Student: A single leucine sits among the acidic side chains of this site on a MIP18 family-like domain-containing protein from Lactobacillaceae, and the binder is a nanobody.

The target: MLREAAKLSKTETAVMTALADVIDPELGIDMVNLGLIYNVTVVDGHCDIAMTLTTMGCPLGNMLDDAITEAALSVDGVTECDIHLVWEPAWNMGMMTRYAKVALGIHE

The starting nanobody: QVQLQESGGGLVQAGGSLRLSCAASGSDYRLFPAGWYRQAPGKEREQVAGISSGGTTKYADSVKGRFTISRDNDTVYLQMNSLKPEDTAVYYCAAALKSRYRPGYARRYWGQGTQVTVSS

A model of the two together, with the target as the first chain:
């Protein structure tokens, strides 16, 4: 979920939907519900994904890199994909959806 | 310029087998996800097999049990057994290519096609 609502195009919405199928293997929750996807833009078939990780300094592992790029490329109109790891704002538990917090047993 | 190259097509009698291969030009790429597609004259291109980044495979109903997609490091294969005249088509490989020099980036490429002809 984007933290500040912006109007997503039809294609950008489809990418966000596809990213909701990408599961963090440690937590069992998808990238979108974990609040790891900060922004998605698609211009002329090029998809840019701004996202973060729960651990600063860890490289995006091949498994997640592959799953994220595969999800984006599965969307009609997307021919290339670029992941931009960002560390500001730093991820925190408040970025998770209510569903993810319940699933992980986290209270506010 | 990076290109995907198919090989292994040809003429075979019904009931025979062929093995198609698909590789990227150059040594700096991993191929995934990947798929094999075919287009017969006068028909739309259709996916016959796919393999996900996690290794999950899928097949068109018309080829299940006869075709097997597989991959190793930089090559994707399609083993085609029990071939039928209906399998006659140009077969295309498509894959997303990832370079070790640009982590987080992938682009979909298509091969130029290889002809498979199955005679009765």
């Amino acid at each position: 979920m984007l933290r500040e609502a912006a109007k997503l195009s039809k294609t950008e919405t489809a990418v966000m939907t596809a990213l909701a199928d990408v599961i963090d293997p440690e937590l069992g929750i998808d990238m979108v519900n974990l609040g790891l996807i900060y922004n998605v833009t698609v211009v002329d078939g090029h998809c840019d994904i701004a996202m973060t990780l729960t651990t600063m300094g860890c490289p995006l592992g091949n498994m997640l890199d592959d799953a994220i790029t595969e999800a984006a490329l599965s969307v009609d109109g997307v021919t290339e994909c670029d992941i931009h790891l960002v560390w500001e704002p730093a991820w925190n538990m408040g970025m998770m959806t209510r569903y993810a917090k319940v699933a992980l047993g986290i209270h506010e | 310029q990076v290109q995907l190259q198919e090989s292994g097509g040809g003429l075979v009698q019904a009931g025979g087998s062929l093995r198609l291969s698909c590789a990227a030009s150059g040594s700096d790429y991993r191929l995934f996800p990947a798929g094999w597609y075919r287009q017969a004259p006068g028909k739309e291109r259709e996916q016959v097999a796919g393999i996900s980044s996690g290794g999950t495979t899928k097949y068109a109903d018309s080829v299940k049990g006869r075709f097997t997609i597989s991959r190793d490091n930089d090559t994707v294969y399609l083993q085609m057994n029990s071939l039928k005249p209906e399998d006659t088509a140009v077969y295309y490989c498509a894959a997303a290519l990832k370079s070790r020099y640009r982590p987080g980036y992938a682009r979909r490429y298509w091969g130029q096609g290889t002809q498979v002809t199955v005679s009765s």

How should I read the rounds?

Tutor: Every structure and every effect on binding here comes from computation, not from experiment. Each round makes swaps in the template, the best design so far, and is compared with it. Numbering runs sequentially along each chain, without an antibody scheme.

Student: The first round pairs F32H with Y105V. Binder Phe32, in CDR1, rests on target Asp66, while Tyr105, in CDR3, hydrogen-bonds to target Glu80 and lies against it and Asp82. How is the predicted favourability of binding affected?

Tutor: It goes down sharply, and no reliable pose emerges. Losing the tyrosine's broad ring may matter, but either swap could be responsible.

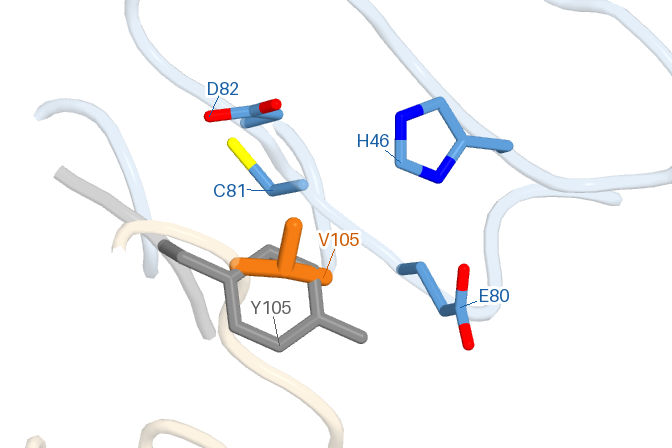
Y105V near Glu80 and Asp82, with the old side chain gray, the new one orange and target residues blue. Each close-up shows one of several predicted models, with close polar atoms joined by dashes; some don't hold up in repeat predictions, and the text doesn't count them.

Student: Next come R102D and Y105S, replacing that tyrosine and CDR3's Arg102, which forms a salt bridge with target Asp82. Improvement or regression?

Tutor: A large predicted regression, with the binder's placement uncertain. An aspartate would plausibly repel target Asp82, and serine covers much less surface than tyrosine.

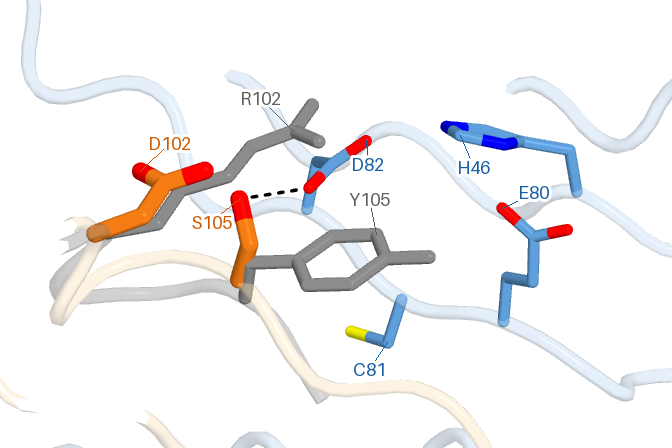
R102D and Y105S near target Glu80 and Asp82.

Student: In CDR3, Ala106 touches target Thr69 and pairs backbones with target Cys81. Does A106T tighten or loosen the modelled complex?

Tutor: It loosens it. Threonine keeps both contacts, and binder Tyr105 reaches target His46, but hydrogen bonds from binder Gly104 to target Asp65 and from binder Arg108 to target Val78 disappear. The branched side chain may nudge the loop aside.

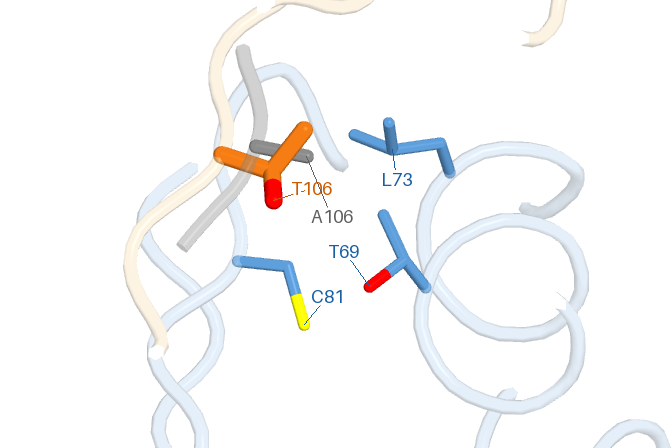
A106T beside target Thr69, Leu73 and Cys81.

Student: Y105N and R108V replace the tyrosine over target Glu80 and CDR3's Arg108. That arginine leans on target Leu73 and hydrogen-bonds to the target backbone at Leu73, Val78 and Thr79. Is the effect on affinity positive, negative or null?

Tutor: Strongly negative, by prediction. There is no dependable structure, though shortening both side chains probably strips support from the loop.

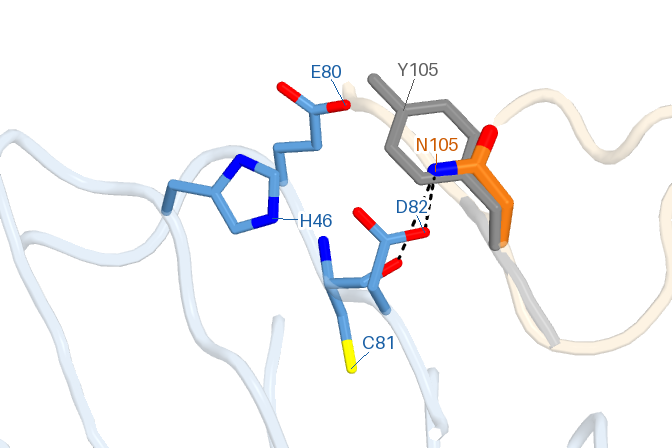
Y105N near target Glu80 and Asp82.

Student: CDR1's Pro33 sits against target Glu70, and binder Ala106 against target Thr69. Explain what P33L with A106L does to binding.

Tutor: It greatly impairs predicted binding and leaves the pose unresolved. Given the threonine result, crowding at binder position 106 is plausible, although P33L could contribute.

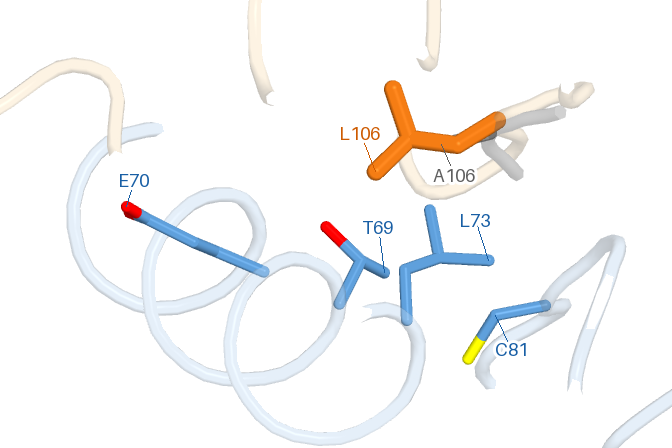
A106L among target Thr69, Glu70, Leu73 and Cys81.

Student: P33M and R108H change the proline on target Glu70 and the arginine on target Leu73. What happens to the favourability of binding?

Tutor: It goes up in the model, and this becomes the template. Binder Met33 stays on Glu70, while His108 touches target Leu73 and Thr79 and keeps the hydrogen bonds to their backbones. Binder Phe32 spreads onto target Thr69 and Glu70, though binder Gly104 and Ala106 give up some contact. Fuller coverage of the target helix may explain the gain, but neither swap is isolated.

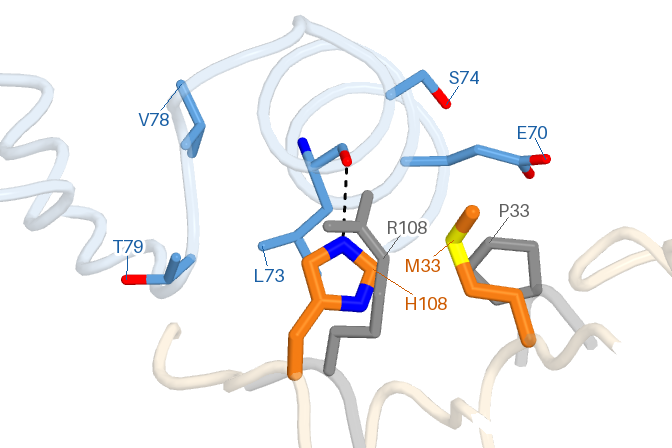
P33M and R108H around target Glu70, Leu73 and Thr79.

Student: Now A96G with H108R. CDR3's Ala96 only grazes target Leu73, where binder His108 also rests. Is this an improvement or a regression?

Tutor: A predicted improvement, so both swaps join Met33 in the template. Binder Gly96 still hardly reaches the target, and Arg108 keeps histidine's hydrogen bonds. Binder Phe32 now meets target Leu73, and binder Ala106 regains target Thr69. Removing a methyl group may let neighbours settle, though the restored arginine could equally matter.

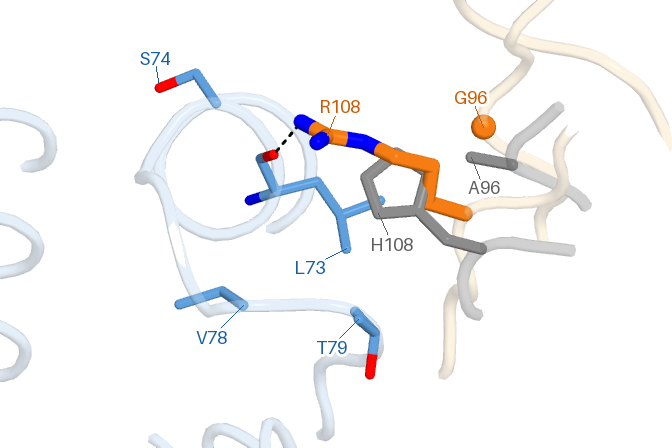
A96G and H108R near target Leu73 and Thr79.

Student: CDR2's Ser53 hydrogen-bonds to target Glu70 through backbone and side chain, and binder Arg108 bonds to the backbone of target Leu73. Do S53H and R108I tighten or loosen the complex?

Tutor: They loosen the modelled complex. Binder His53 keeps the Glu70 bonds and adds contact with target Asp66 and Ala67. Binder Ile108 still touches Leu73, but its side chain cannot donate a hydrogen bond, a loss that may outweigh the added packing.

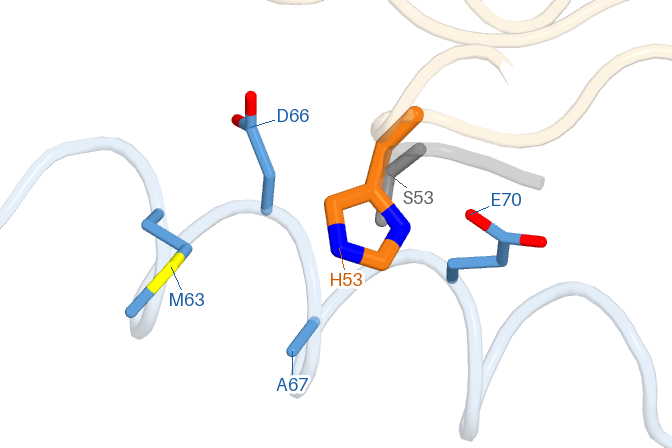
S53H beside target Asp66, Ala67 and Glu70.

Student: Binder Met33 covers target Glu70 and Leu73. CDR3's Lys98 forms salt bridges with target Asp65 and Asp66 and hydrogen-bonds to Thr69. What is the effect of M33D with K98H on affinity?

Tutor: The computed effect is strongly negative. Binder Asp33 puts a negative charge beside target Glu70, and binder His98 offers hydrogen bonds to Asp66 and Thr69 but no salt bridges. Both changes seem poorly matched to an acidic helix.

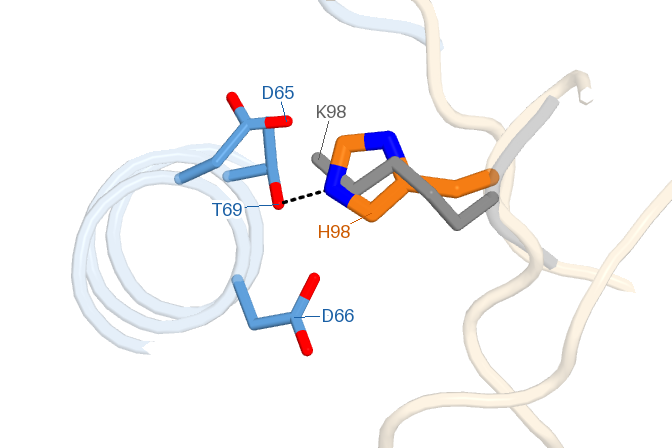
K98H facing target Asp65, Asp66 and Thr69.

Student: Explain what R108S does alone, replacing the arginine that lies on target Leu73 and bonds to its backbone.

Tutor: It severely impairs predicted binding. No trustworthy pose remains, so I can only infer that serine is too short to supply either the packing or that bond.

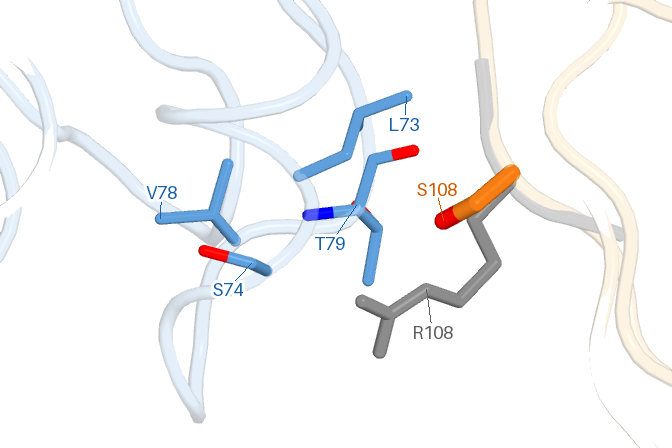
R108S, laid onto the template's pose, near target Leu73, Val78 and Thr79.

Student: Binder Phe32 spans target Asp66, Thr69, Glu70 and Leu73, and binder Tyr105 still lies over target Glu80 and Asp82. How do F32M and Y105M affect the favourability of binding?

Tutor: It is predicted to go down. Binder Met32 retains those contacts except Leu73, whereas Met105 loses the Glu80 hydrogen bond and merely brushes the target strand. I suspect the tyrosine's loss, though this pair cannot establish it.

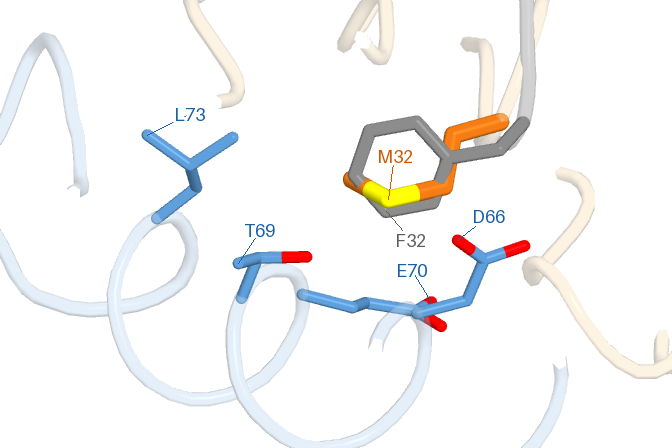
F32M against target Asp66, Thr69, Glu70 and Leu73.

Student: And F32L alone, replacing the same ring on the target helix: improvement or regression?

Tutor: An improvement in the model, and Leu32 enters the template. It touches target Asp66, Thr69 and Glu70, but not Leu73. Binder Lys98 settles against target Asp65 while losing its Asp66 salt bridge, and binder Arg108 gains packing on target Thr69. Leucine may fit more comfortably, but these mixed changes don't clearly explain the gain.

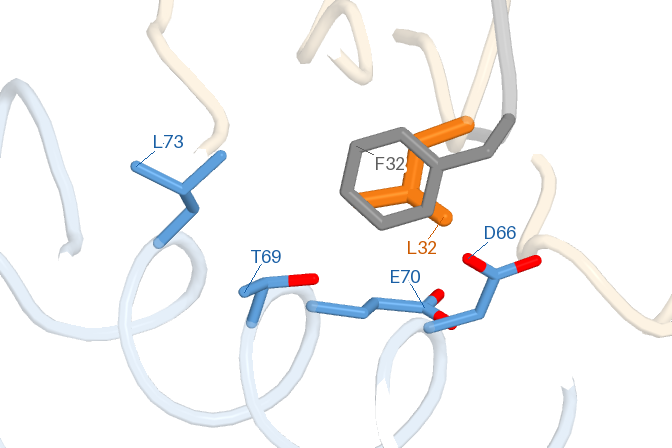
F32L against target Asp66, Thr69, Glu70 and Leu73.

Student: L32F and M33P restore the starting residues where the binder covers the target helix from Asp66 to Leu73. Does the modelled complex tighten or loosen?

Tutor: It loosens greatly. Binder Phe32 and Lys98 both lack packing on target Thr69, although Pro33 touches the same residues as methionine. The drop exceeds the gain from F32L, which suggests that Met33 matters too.

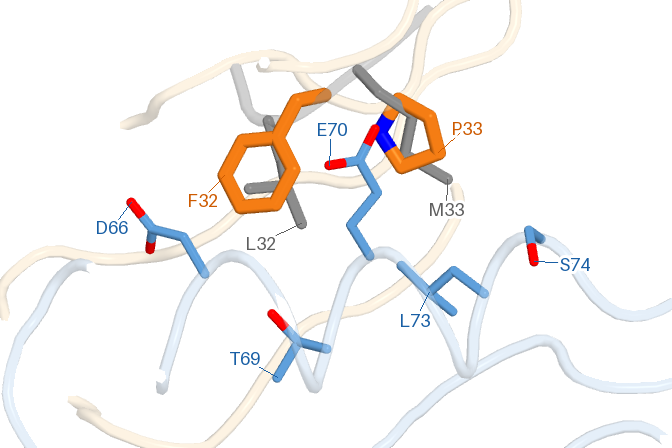
L32F and M33P along target Asp66, Thr69, Glu70 and Leu73.

Student: Thr56 in CDR2 and Ser99 in CDR3 have no lasting contact with the target. Is the effect of T56I with S99D positive, negative or null?

Tutor: Essentially null for predicted affinity, so the template stays. Binder Lys98 loses some packing, but neither new residue engages the target, which probably explains the tolerance.

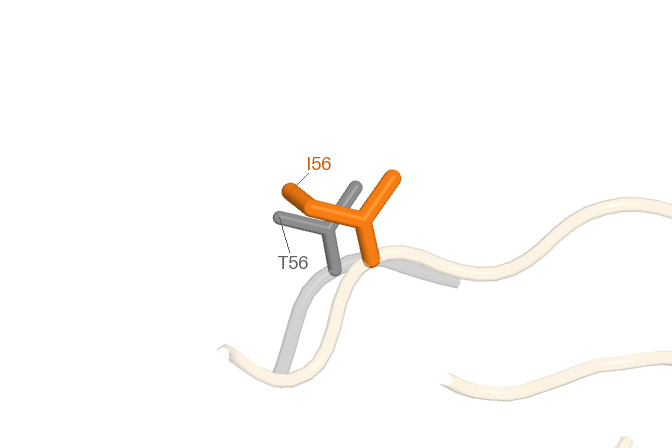
T56I, with no target residue close enough to draw.

Student: Explain what M33I does, given that the methionine lies across target Glu70 and Leu73.

Tutor: It impairs modelled binding. Binder Ile33 keeps Glu70 but trades Leu73 for target Ser74. A longer, unbranched side chain seems better able to reach that hydrophobic spot.

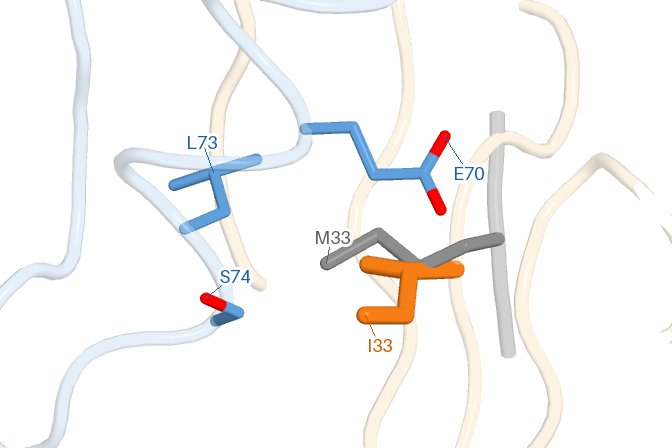
M33I beside target Glu70, Leu73 and Ser74.

Student: Y105I changes only the tyrosine on target Glu80 and Asp82. How does the favourability of binding respond?

Tutor: It goes down in the prediction. Binder Ile105 touches Asp82 but loses both the packing and the hydrogen bond with Glu80. This isolates the position and suggests that hydrophobic bulk cannot replace a ring tipped with a hydroxyl.

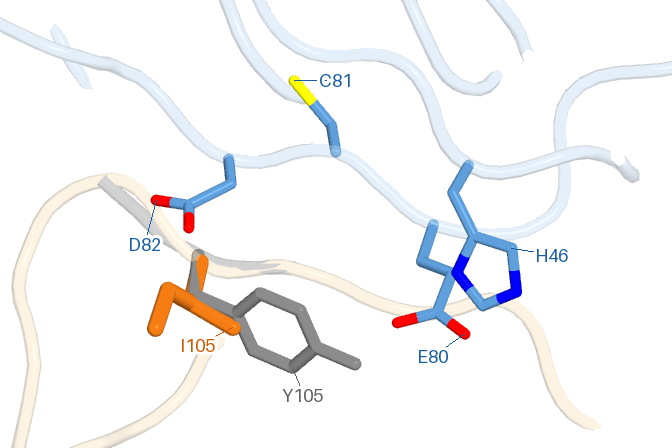
Y105I near target Glu80 and Asp82.

Student: CDR1's Arg30 forms a salt bridge with target Asp66, and CDR2's Ser52 skims target Glu70. Is R30M with S52N an improvement or a regression?

Tutor: A predicted regression. Binder Met30 scarcely reaches Asp66, and Asn52 remains as marginal as the serine. The missing charge pair is the likelier cause.

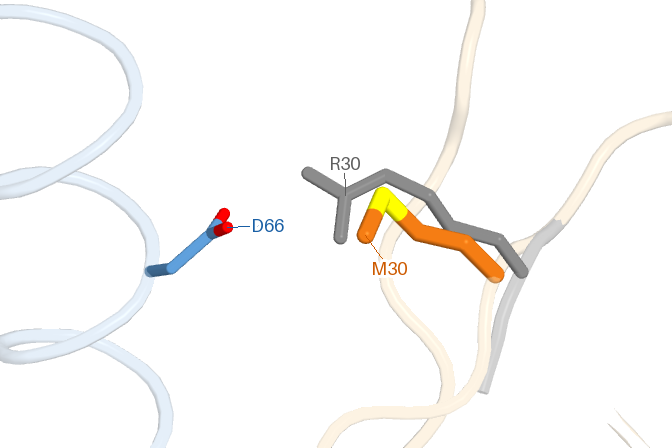
R30M beside target Asp66.

Student: Neither Tyr29 in CDR1 nor Arg100 in CDR3 touches the target consistently. Do Y29W and R100L tighten or loosen the complex?

Tutor: Neither; modelled binding is about the same, and the template stands. The replacements also make no stable contact, so these positions probably lie outside the working interface.

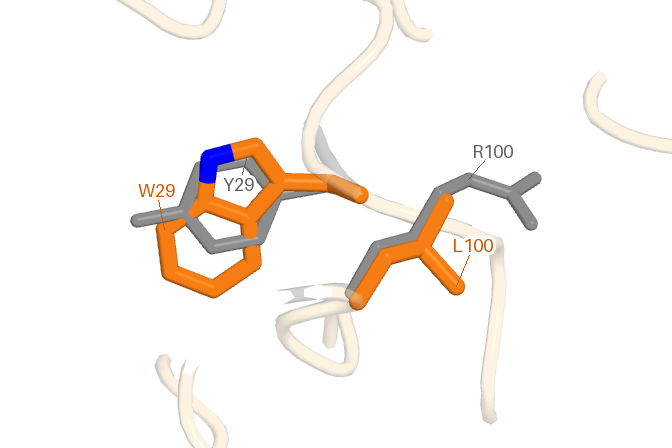
Y29W and R100L, with no target residue near enough to show.

Student: Binder Lys98 pairs with target Asp65 and touches Thr69. CDR3's Gly104 uses its backbone to hydrogen-bond to target Asp65 and Ile83. What is the effect of K98H with G104Q on affinity?

Tutor: Negative, as computed. Binder His98 touches Asp65 and hydrogen-bonds to target Asp66, but the salt bridge is gone. Binder Gln104 keeps the Ile83 bond and rests against target Leu60 and Ile83, yet loses the Asp65 bond. The extra packing apparently fails to repay those losses at Asp65.

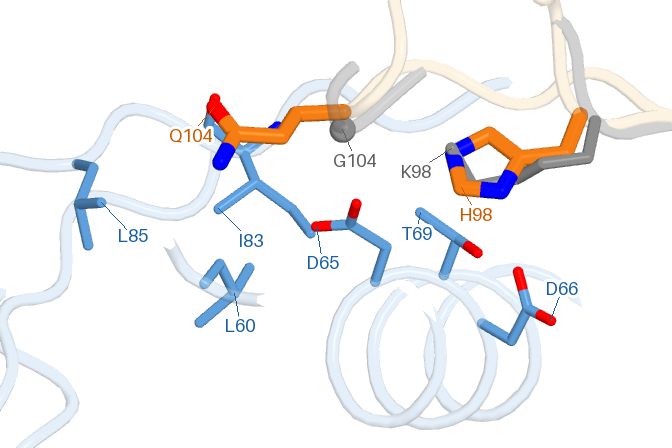
K98H and G104Q among target Leu60, Asp65, Asp66 and Ile83.

Student: Which design comes out best overall?

Tutor: The template carrying F32L, P33M and A96G. It is predicted to bind far better than the start, with a confidently modelled interface.

Its sequence: QVQLQESGGGLVQAGGSLRLSCAASGSDYRLLMAGWYRQAPGKEREQVAGISSGGTTKYADSVKGRFTISRDNDTVYLQMNSLKPEDTAVYYCAAGLKSRYRPGYARRYWGQGTQVTVSS

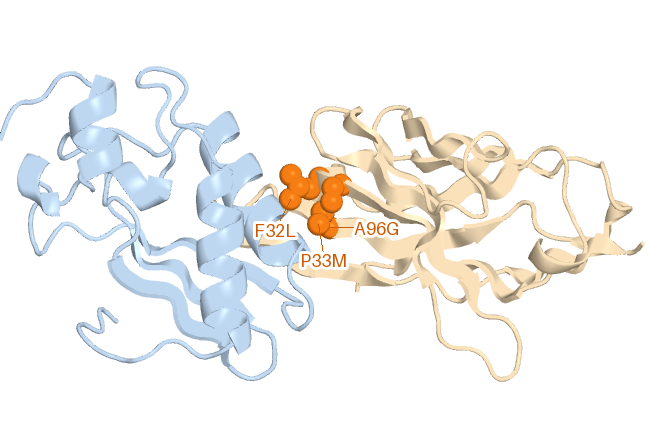
The whole final complex, with the target pale blue, the binder pale orange and side chains that differ from the start as orange spheres.

Student: So what does this target want from a binder?

Tutor: The predictions favour positive charges facing its acids: binder Arg30, Lys98 and Arg102 against target Asp66, Asp65 and Asp82, respectively. On the helix, they favour leucine at binder position 32 and a long, flexible methionine at 33 reaching target Leu73, with binder Ser53 hydrogen-bonding to target Glu70.

Along the target's strand and adjoining loop, binder Gly104, Ala106 and Arg108 pair backbones with target Ile83, Cys81 and Thr79. Here the models prefer a small side chain at binder position 106, tyrosine at 105 for target Glu80, and a sizeable hydrogen-bond donor at 108. Binder Gly96 is carried along, but its own contribution is never isolated.

The predictions argue against added bulk at 106, a short residue at 108, isoleucine at 33 and losing the ring at 105. They also disfavour placing acids beside the target's acids or giving up salt bridges by removing positive charges, though that evidence comes from paired swaps.